# Tuning a minibinder against a Bacteroidota cyclic nucleotide-binding domain protein

An isoleucine near the end of a helix offers a greasy foothold between a lysine and a serine on this target, a cyclic nucleotide-binding domain-containing protein from Bacteroidota. A 64-residue minibinder lays two helices and their connecting loop across it and the neighbouring helices. All structures and outcomes here are model predictions, untested by experiment.

Target sequence: MFSEVLKRTGQYSDGDILLFEQEVKLRKVPKGELLLREGEIARSIFFIKKGAIYQCGPKPGAEKNIIDLHTENDWVLNHKSFISQSPSESIIVAFTESDVLEISIESIHDLINRSPAFLQLNRIIEQATSRLYFFDHSLTPLQKYQYLFENKPQLIQTFPLKFIAGFLKITPETLSRVREKFVKSKSSS

Starting binder: MPEEIKNFLKGFSKPLTDEIIRELLRQFLKYIGIEYGIVENEDEIEEVVEEYFEEAKKFLEENQ

The predicted pose of the binder on its target:
Amino acid sequence: MFSEVLKRTGQYSDGDILLFEQEVKLRKVPKGELLLREGEIARSIFFIKKGAIYQCGPKPGAEKNIIDLHTENDWVLNHKSFISQSPSESIIVAFTESDVLEISIESIHDLINRSPAFLQLNRIIEQATSRLYFFDHSLTPLQKYQYLFENKPQLIQTFPLKFIAGFLKITPETLSRVREKFVKSKSSS
Amino acid sequence: MPEEIKNFLKGFSKPLTDEIIRELLRQFLKYIGIEYGIVENEDEIEEVVEEYFEEAKKFLEENQ
Repeated sequence: MFSEVLKRTGQYSDGDILLFEQEVKLRKVPKGELLLREGEIARSIFFIKKGAIYQCGPKPGAEKNIIDLHTENDWVLNHKSFISQSPSESIIVAFTESDVLEISIESIHDLINRSPAFLQLNRIIEQATSRLYFFDHSLTPLQKYQYLFENKPQLIQTFPLKFIAGFLKITPETLSRVREKFVKSKSSS
Repeated sequence: MPEEIKNFLKGFSKPLTDEIIRELLRQFLKYIGIEYGIVENEDEIEEVVEEYFEEAKKFLEENQ
């Protein structure tokens, strides 16, 4: 289980896998619990084994300030705060009761000291930053919805309309119209 | 050397090779260096890595 999560970032020896397993912590997170608080330094990153988690701005009305939405088998982090070890301008919240694998920056430092293979863990950061940049800057709102519908339907099935609309940066009314168009299109095909 | 880089490098408990120190600086600059104004663009990364390398090495030795 842990080895499969690790091997997504690169190649590791059996010894490296055992070291990783010693550092990763299993954590149950109740619905609504904060994994990262406003102004807190992000000292850990999280992998979702089960559940759903979102990242948003700290202001009331979380669905208007959605930064990212996550379900099972996704990494969750505030990369800016984590890498720079500076205060976060976002929060990370469990949308449902969730089971996560947590690894701290201290543990990552210890792993790199023991084996330079763990420099490959940067792929988690690289993939997260590249994905966010691509999604936010390369796609129109309609293209974003089509991408979610075709590749991540679990997000649409898990999060309320207002959260999806916030993530796509469109109004709930516009999202309703976009969904109706896709339903009619699939029925006609 | 900016405080953000020092914060990133804190916590290593054992000596690192020169190549690993350079790679860590490279990773930091690639992912957030532009955002914090430390580099203007990715083309500057190697120059800035070498600019900070000796200071980073000294910082790591003093904090272990």

Each design is compared with the working design, the best so far. Mutations are always in the binder.

## 1. F28L

Phe28, on the binder's second helix, rests against target Ile83 and Ser84. With leucine, predicted affinity rises, and this becomes the working design.

Leu28 only grazes Ile83, but binder Asn7 gains a hydrogen bond to the target's Ser84 backbone, and binder Phe8 gains packing against Ile105 and His109. Binder Tyr36 loses its bond to Ser86. The smaller side chain may let the first helix settle closer.

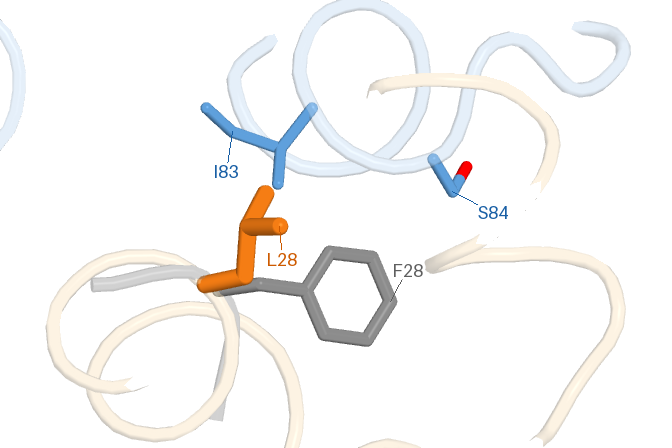
F28L beside Ile83 and Ser84, with the old side chain gray, the new one orange and target residues blue. Throughout, dashed lines are the polar contacts of just the one model drawn; some don't hold up in repeat predictions, and the text doesn't count them.

## 2. F12E/Q27N/Y31H

Loop residue Phe12 contacts target His109 and Ile112. On the second helix, Gln27 and Tyr31 hydrogen-bond to the target backbone at Leu119 and Asn122 respectively, and Tyr31 also covers Ile125 and Glu126. Predicted affinity is far lower.

No reliable binding pose emerges. Trading two large aromatics for more polar groups probably strips away hydrophobic contact, though the three effects cannot be separated.

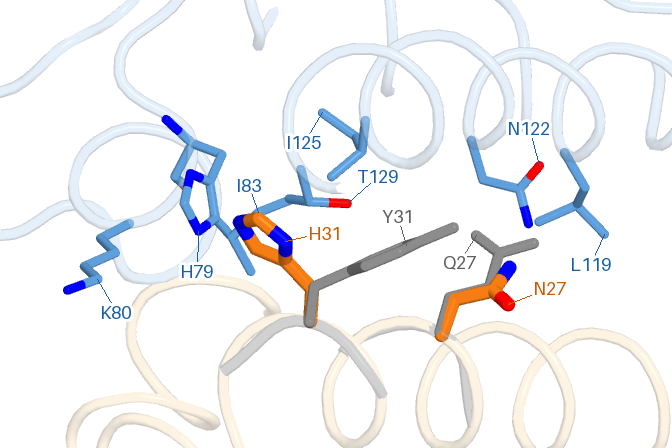
Y31H and Q27N, overlaid on the earlier pose, near target Leu119, Asn122 and Ile125.

## 3. E23M

Glu23, on the second helix, leans on target Leu119. The methionine variant is predicted to bind worse.

Met23 touches the same leucine and nothing new. The contacts don't explain the loss, but extra hydrophobicity alone is evidently insufficient here.

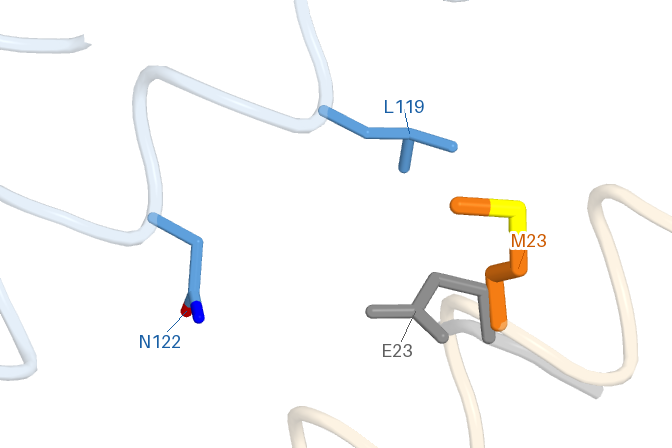
E23M with target Leu119 and Asn122.

## 4. I20L

Ile20, early in the second helix, meets target Pro116 and Leu119. Swapping it for its isomer is expected to reduce affinity.

Leu20 keeps both partners, and binder Ser13 and Tyr36 even gain contacts. The cause is unclear, though the different branching might fit less snugly.

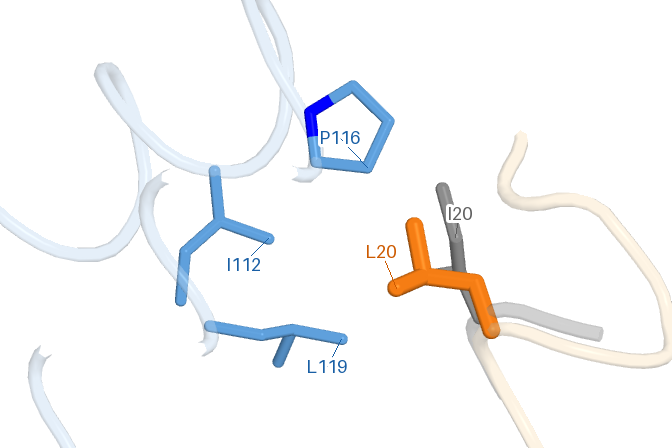
I20L among target Ile112, Pro116 and Leu119.

## 5. E4Q/E35D

Glu4, on the first helix, touches target Ser84, while Glu35, on the second, forms a salt bridge with target Lys80. The pair outperforms the working design in silico and is carried forward.

Gln4 still touches Ser84, and Asp35 stays against Lys80, although without the salt bridge in this model. Removing a charge beside Ser84 could make burial cheaper, but neither mutation is tried alone.

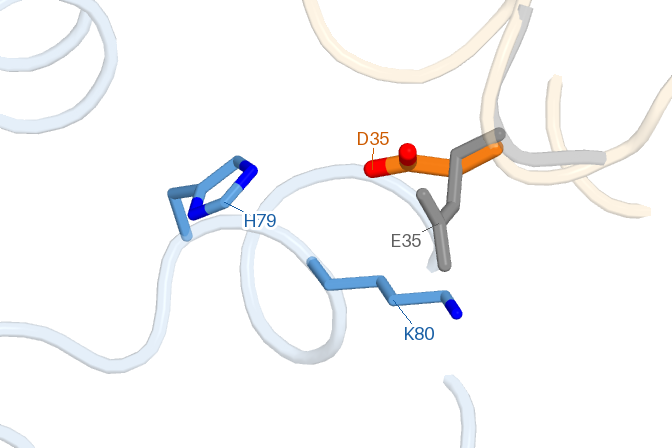
E35D next to target His79 and Lys80.

## 6. K14S/Y36Q

Lys14, in the loop, lies against target Asn113 and bonds to it through the backbone. Tyr36, on the second helix, hydrogen-bonds to target Ser84 and Ser86. Predicted affinity falls.

Ser14 preserves the Asn113 interactions, as a backbone bond allows, but Gln36 finds no lasting partner. Binder Tyr31 also loses its bond to the Asn122 backbone, and Ile32 leaves Ser84. That makes the missing tyrosine the likelier cause.

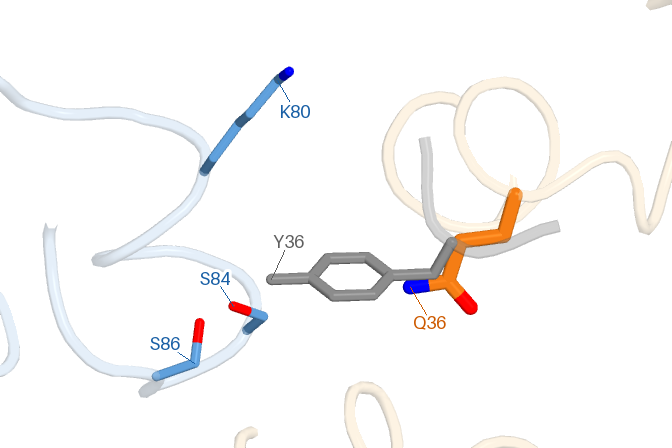
Y36Q near target Lys80, Ser84 and Ser86.

## 7. I20M/E23F/L24I

All three second-helix residues touch target Leu119, and Ile20 also reaches Pro116. Predicted affinity is higher, so the working design takes on all three mutations.

Met20 and Ile24 keep the old partners, while Phe23 spans Leu119 and Asn122. Binder Gln27 switches its hydrogen bond from the Leu119 backbone to Asn122, Tyr31 reaches Thr129, and Ser13 gains a backbone bond to Asn113. The trio plausibly encloses the leucine better, with the credit belonging to the set.

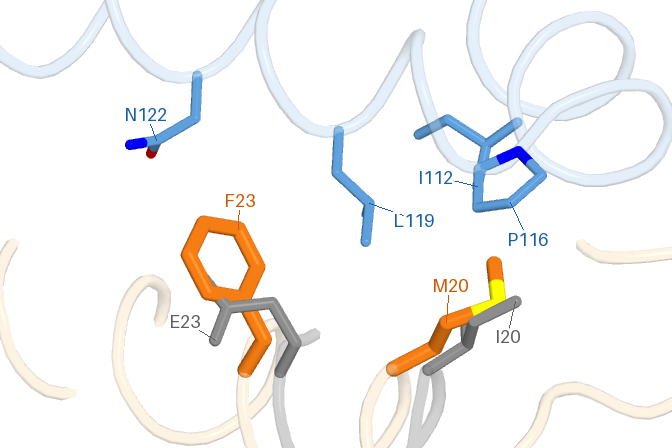
I20M and E23F around target Pro116, Leu119 and Asn122.

## 8. F8Y/G11L

On the first helix, Phe8 nestles among target Ile83, Ile105 and His109, and Gly11 just brushes His109. This design is predicted to bind much worse.

Tyr8 retains the same contacts, and Leu11 adds packing against Ile105 and His109, so nothing visibly goes missing. A hydroxyl may be costly in this hydrophobic spot, or replacing glycine may strain the turn into the loop.

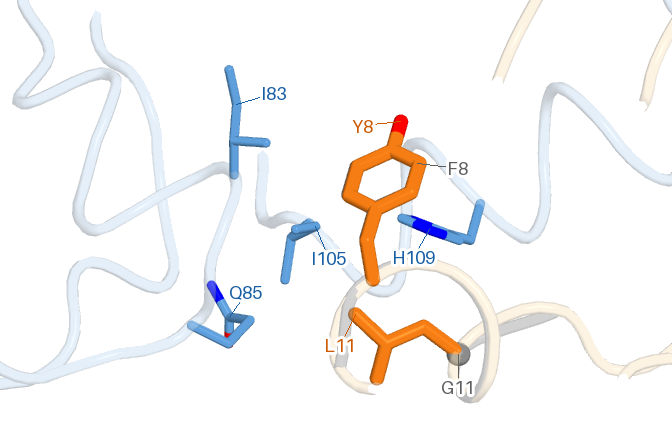
F8Y and G11L facing target Ile83, Ile105 and His109.

## 9. F12L/F23M/K30L

Phe12 covers target His109 and Ile112, Phe23 covers Leu119 and Asn122, and Lys30, on the second helix, pairs with target Glu126. Predicted affinity falls sharply.

Leu12 keeps its partners, but Met23 loses Asn122 and Leu30 has no stable contact. Binder Phe8 loses packing against His109, while Gly11 gains a backbone bond to Asn113. Giving up two rings and a salt bridge probably outweighs that gain.

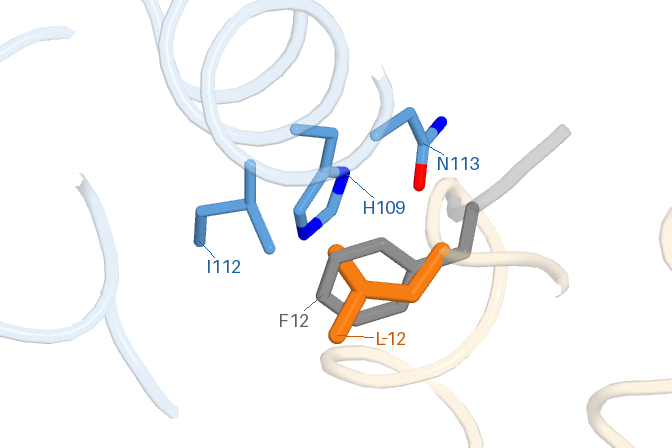
F12L with target His109, Ile112 and Asn113.

## 10. F8I/F12H/F23Y

These phenylalanines cover much of the target's hydrophobic surface: Phe8 at Ile83 and Ile105, Phe12 at Ile112, and Phe23 at Leu119. The variant badly underperforms in silico.

Its placement on the target is uncertain. Isoleucine has less reach, and histidine and tyrosine bring polar atoms to greasy patches, so any of them could contribute.

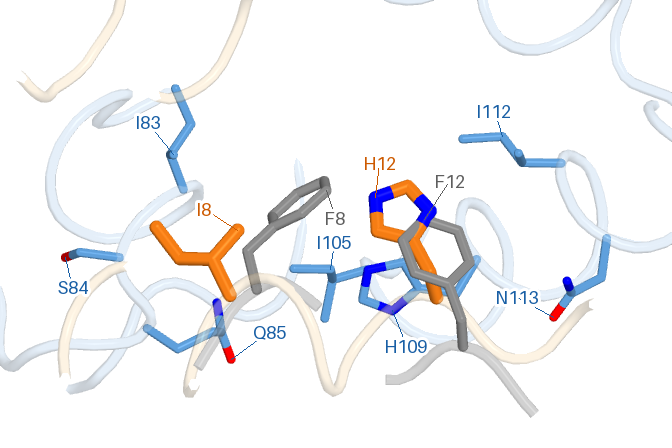
F8I and F12H, superimposed on the earlier pose, near target Ile83, Ile105, His109 and Ile112.

## 11. K14Q/I32W

Lys14 holds target Asn113, and Ile32, on the second helix, sits against target Ile83 and Ser84. The changes are expected to reduce affinity greatly.

There is no trustworthy pose to inspect. Since serine at position 14 keeps the Asn113 contacts, the stronger suspect is tryptophan, which may be too bulky for the space.

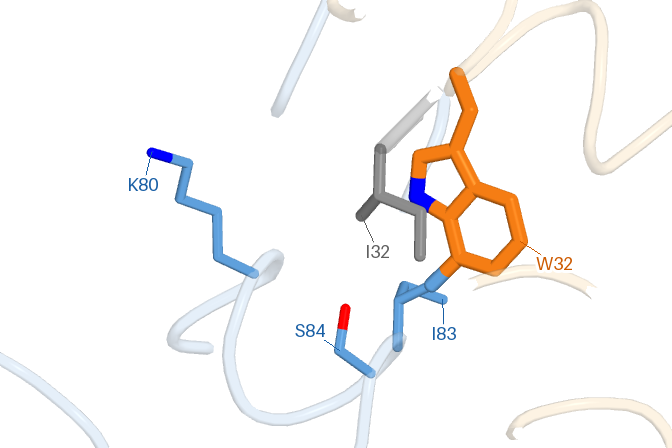
I32W by target Lys80, Ile83 and Ser84.

## 12. M20F/Y31F

Met20 contacts target Pro116 and Leu119. Tyr31 stretches across target Ile83, Asn122, Ile125, Glu126 and Thr129, hydrogen-bonding to Asn122. Predicted affinity is much lower.

The complex is not modelled with confidence. Phe31 lacks the hydroxyl that could anchor the ring, and a rigid Phe20 may crowd the proline. Either could be responsible.

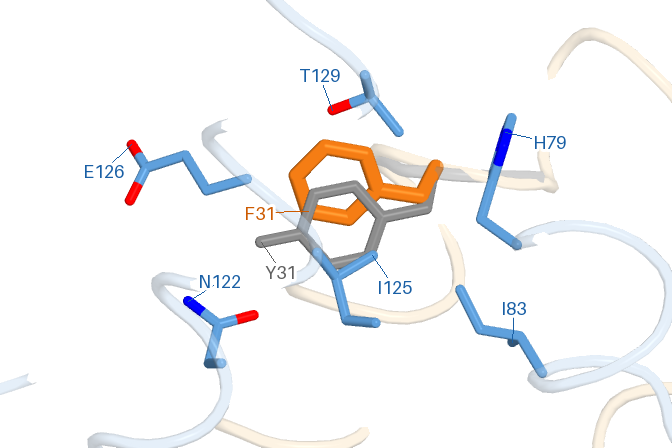
Y31F, placed on the earlier pose, among target Ile83, Asn122, Ile125, Glu126 and Thr129.

## 13. N7F

Asn7, on the first helix, hydrogen-bonds to the backbone of target Ser84. With phenylalanine, the design is predicted to bind far worse.

No dependable pose is found. The ring cannot replace that hydrogen bond and may also collide with the target backbone, suggesting that the position suits a small polar residue.

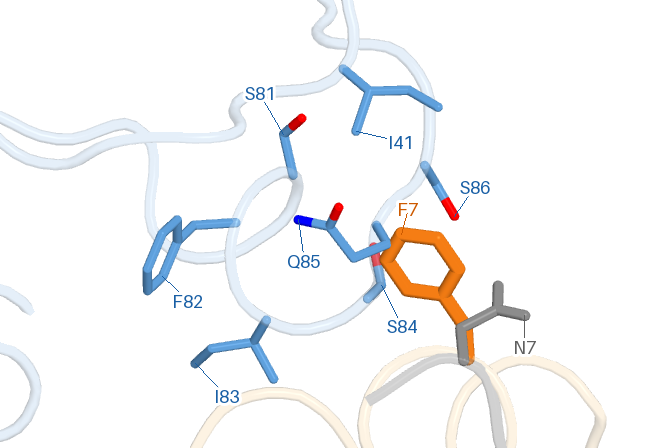
N7F, mapped onto the earlier pose, near target Ile83, Ser84 and Gln85.

## 14. F23H

Phe23 lies across target Leu119 and Asn122. Histidine here lowers predicted affinity.

His23 touches only Leu119, and binder Tyr31 loses its hold on Asn122 and Thr129. The larger, nonpolar ring seems to help seat the second helix, with effects reaching two turns away.

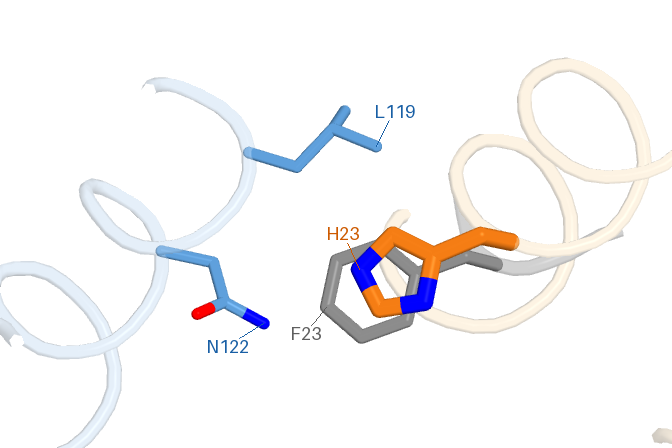
F23H beside target Leu119 and Asn122.

## 15. F12Y

Phe12 sits on target His109 and Ile112. Adding a hydroxyl makes predicted affinity fall steeply.

Tyr12 keeps both partners, and the only contact lost is between binder Tyr31 and target Thr129, which hardly explains so large a drop. The hydroxyl may be cramped or buried without a partner. Every design that replaces Phe12 fares much worse, and this one isolates the position.

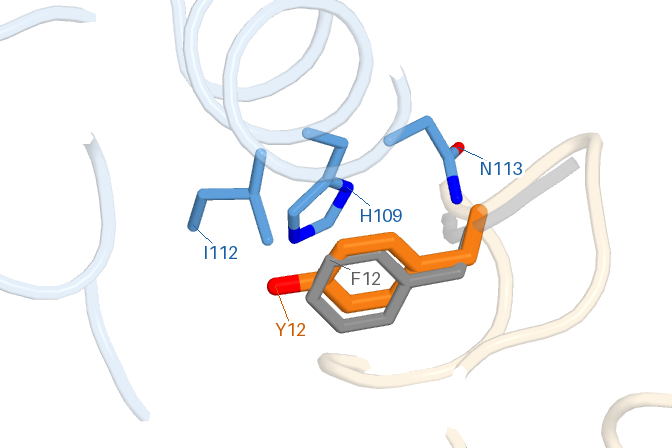
F12Y against target His109, Ile112 and Asn113.

## The final design

The best overall is design 7, carrying E4Q/I20M/E23F/L24I/F28L/E35D. It is predicted to bind far better than the start, with a confidently modelled interface in which Asp35 does form a salt bridge with target Lys80.

Final binder: MPEQIKNFLKGFSKPLTDEMIRFILRQLLKYIGIDYGIVENEDEIEEVVEEYFEEAKKFLEENQ

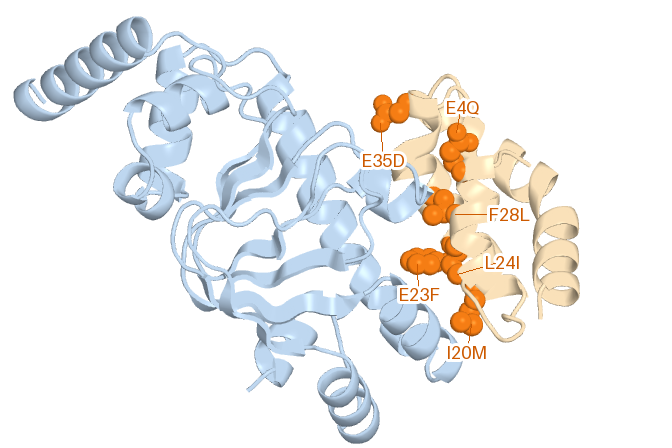
The final complex, with the target pale blue, the binder pale orange and side chains that differ from the start as orange spheres.

## What this target wants

The predictions favor hydrophobic cover over two areas. For target Ile83, Ile105, His109 and Ile112, that means binder Phe8 and Phe12, with moderately sized Leu28 and Ile32 near Ile83. For target Pro116 and Leu119, it means Met20, Phe23 and Ile24 together.

Around these, they favor binder Asn7 and Tyr36 bonding to target Ser84, the loop backbone meeting Asn113, and Gln27 and Tyr31 engaging Asn122. Binder Lys30 and Asp35 complement target Glu126 and Lys80, and the Gln4/Asp35 pair is preferred to two glutamates.

The clearest things to avoid are a bulky ring at position 7, a hydroxyl on Phe12 and histidine at 23. Tryptophan at 32, changes to Phe8 or Gly11, and removal of Tyr31, Tyr36 or Lys30 also look risky, though that evidence comes only from combined mutations.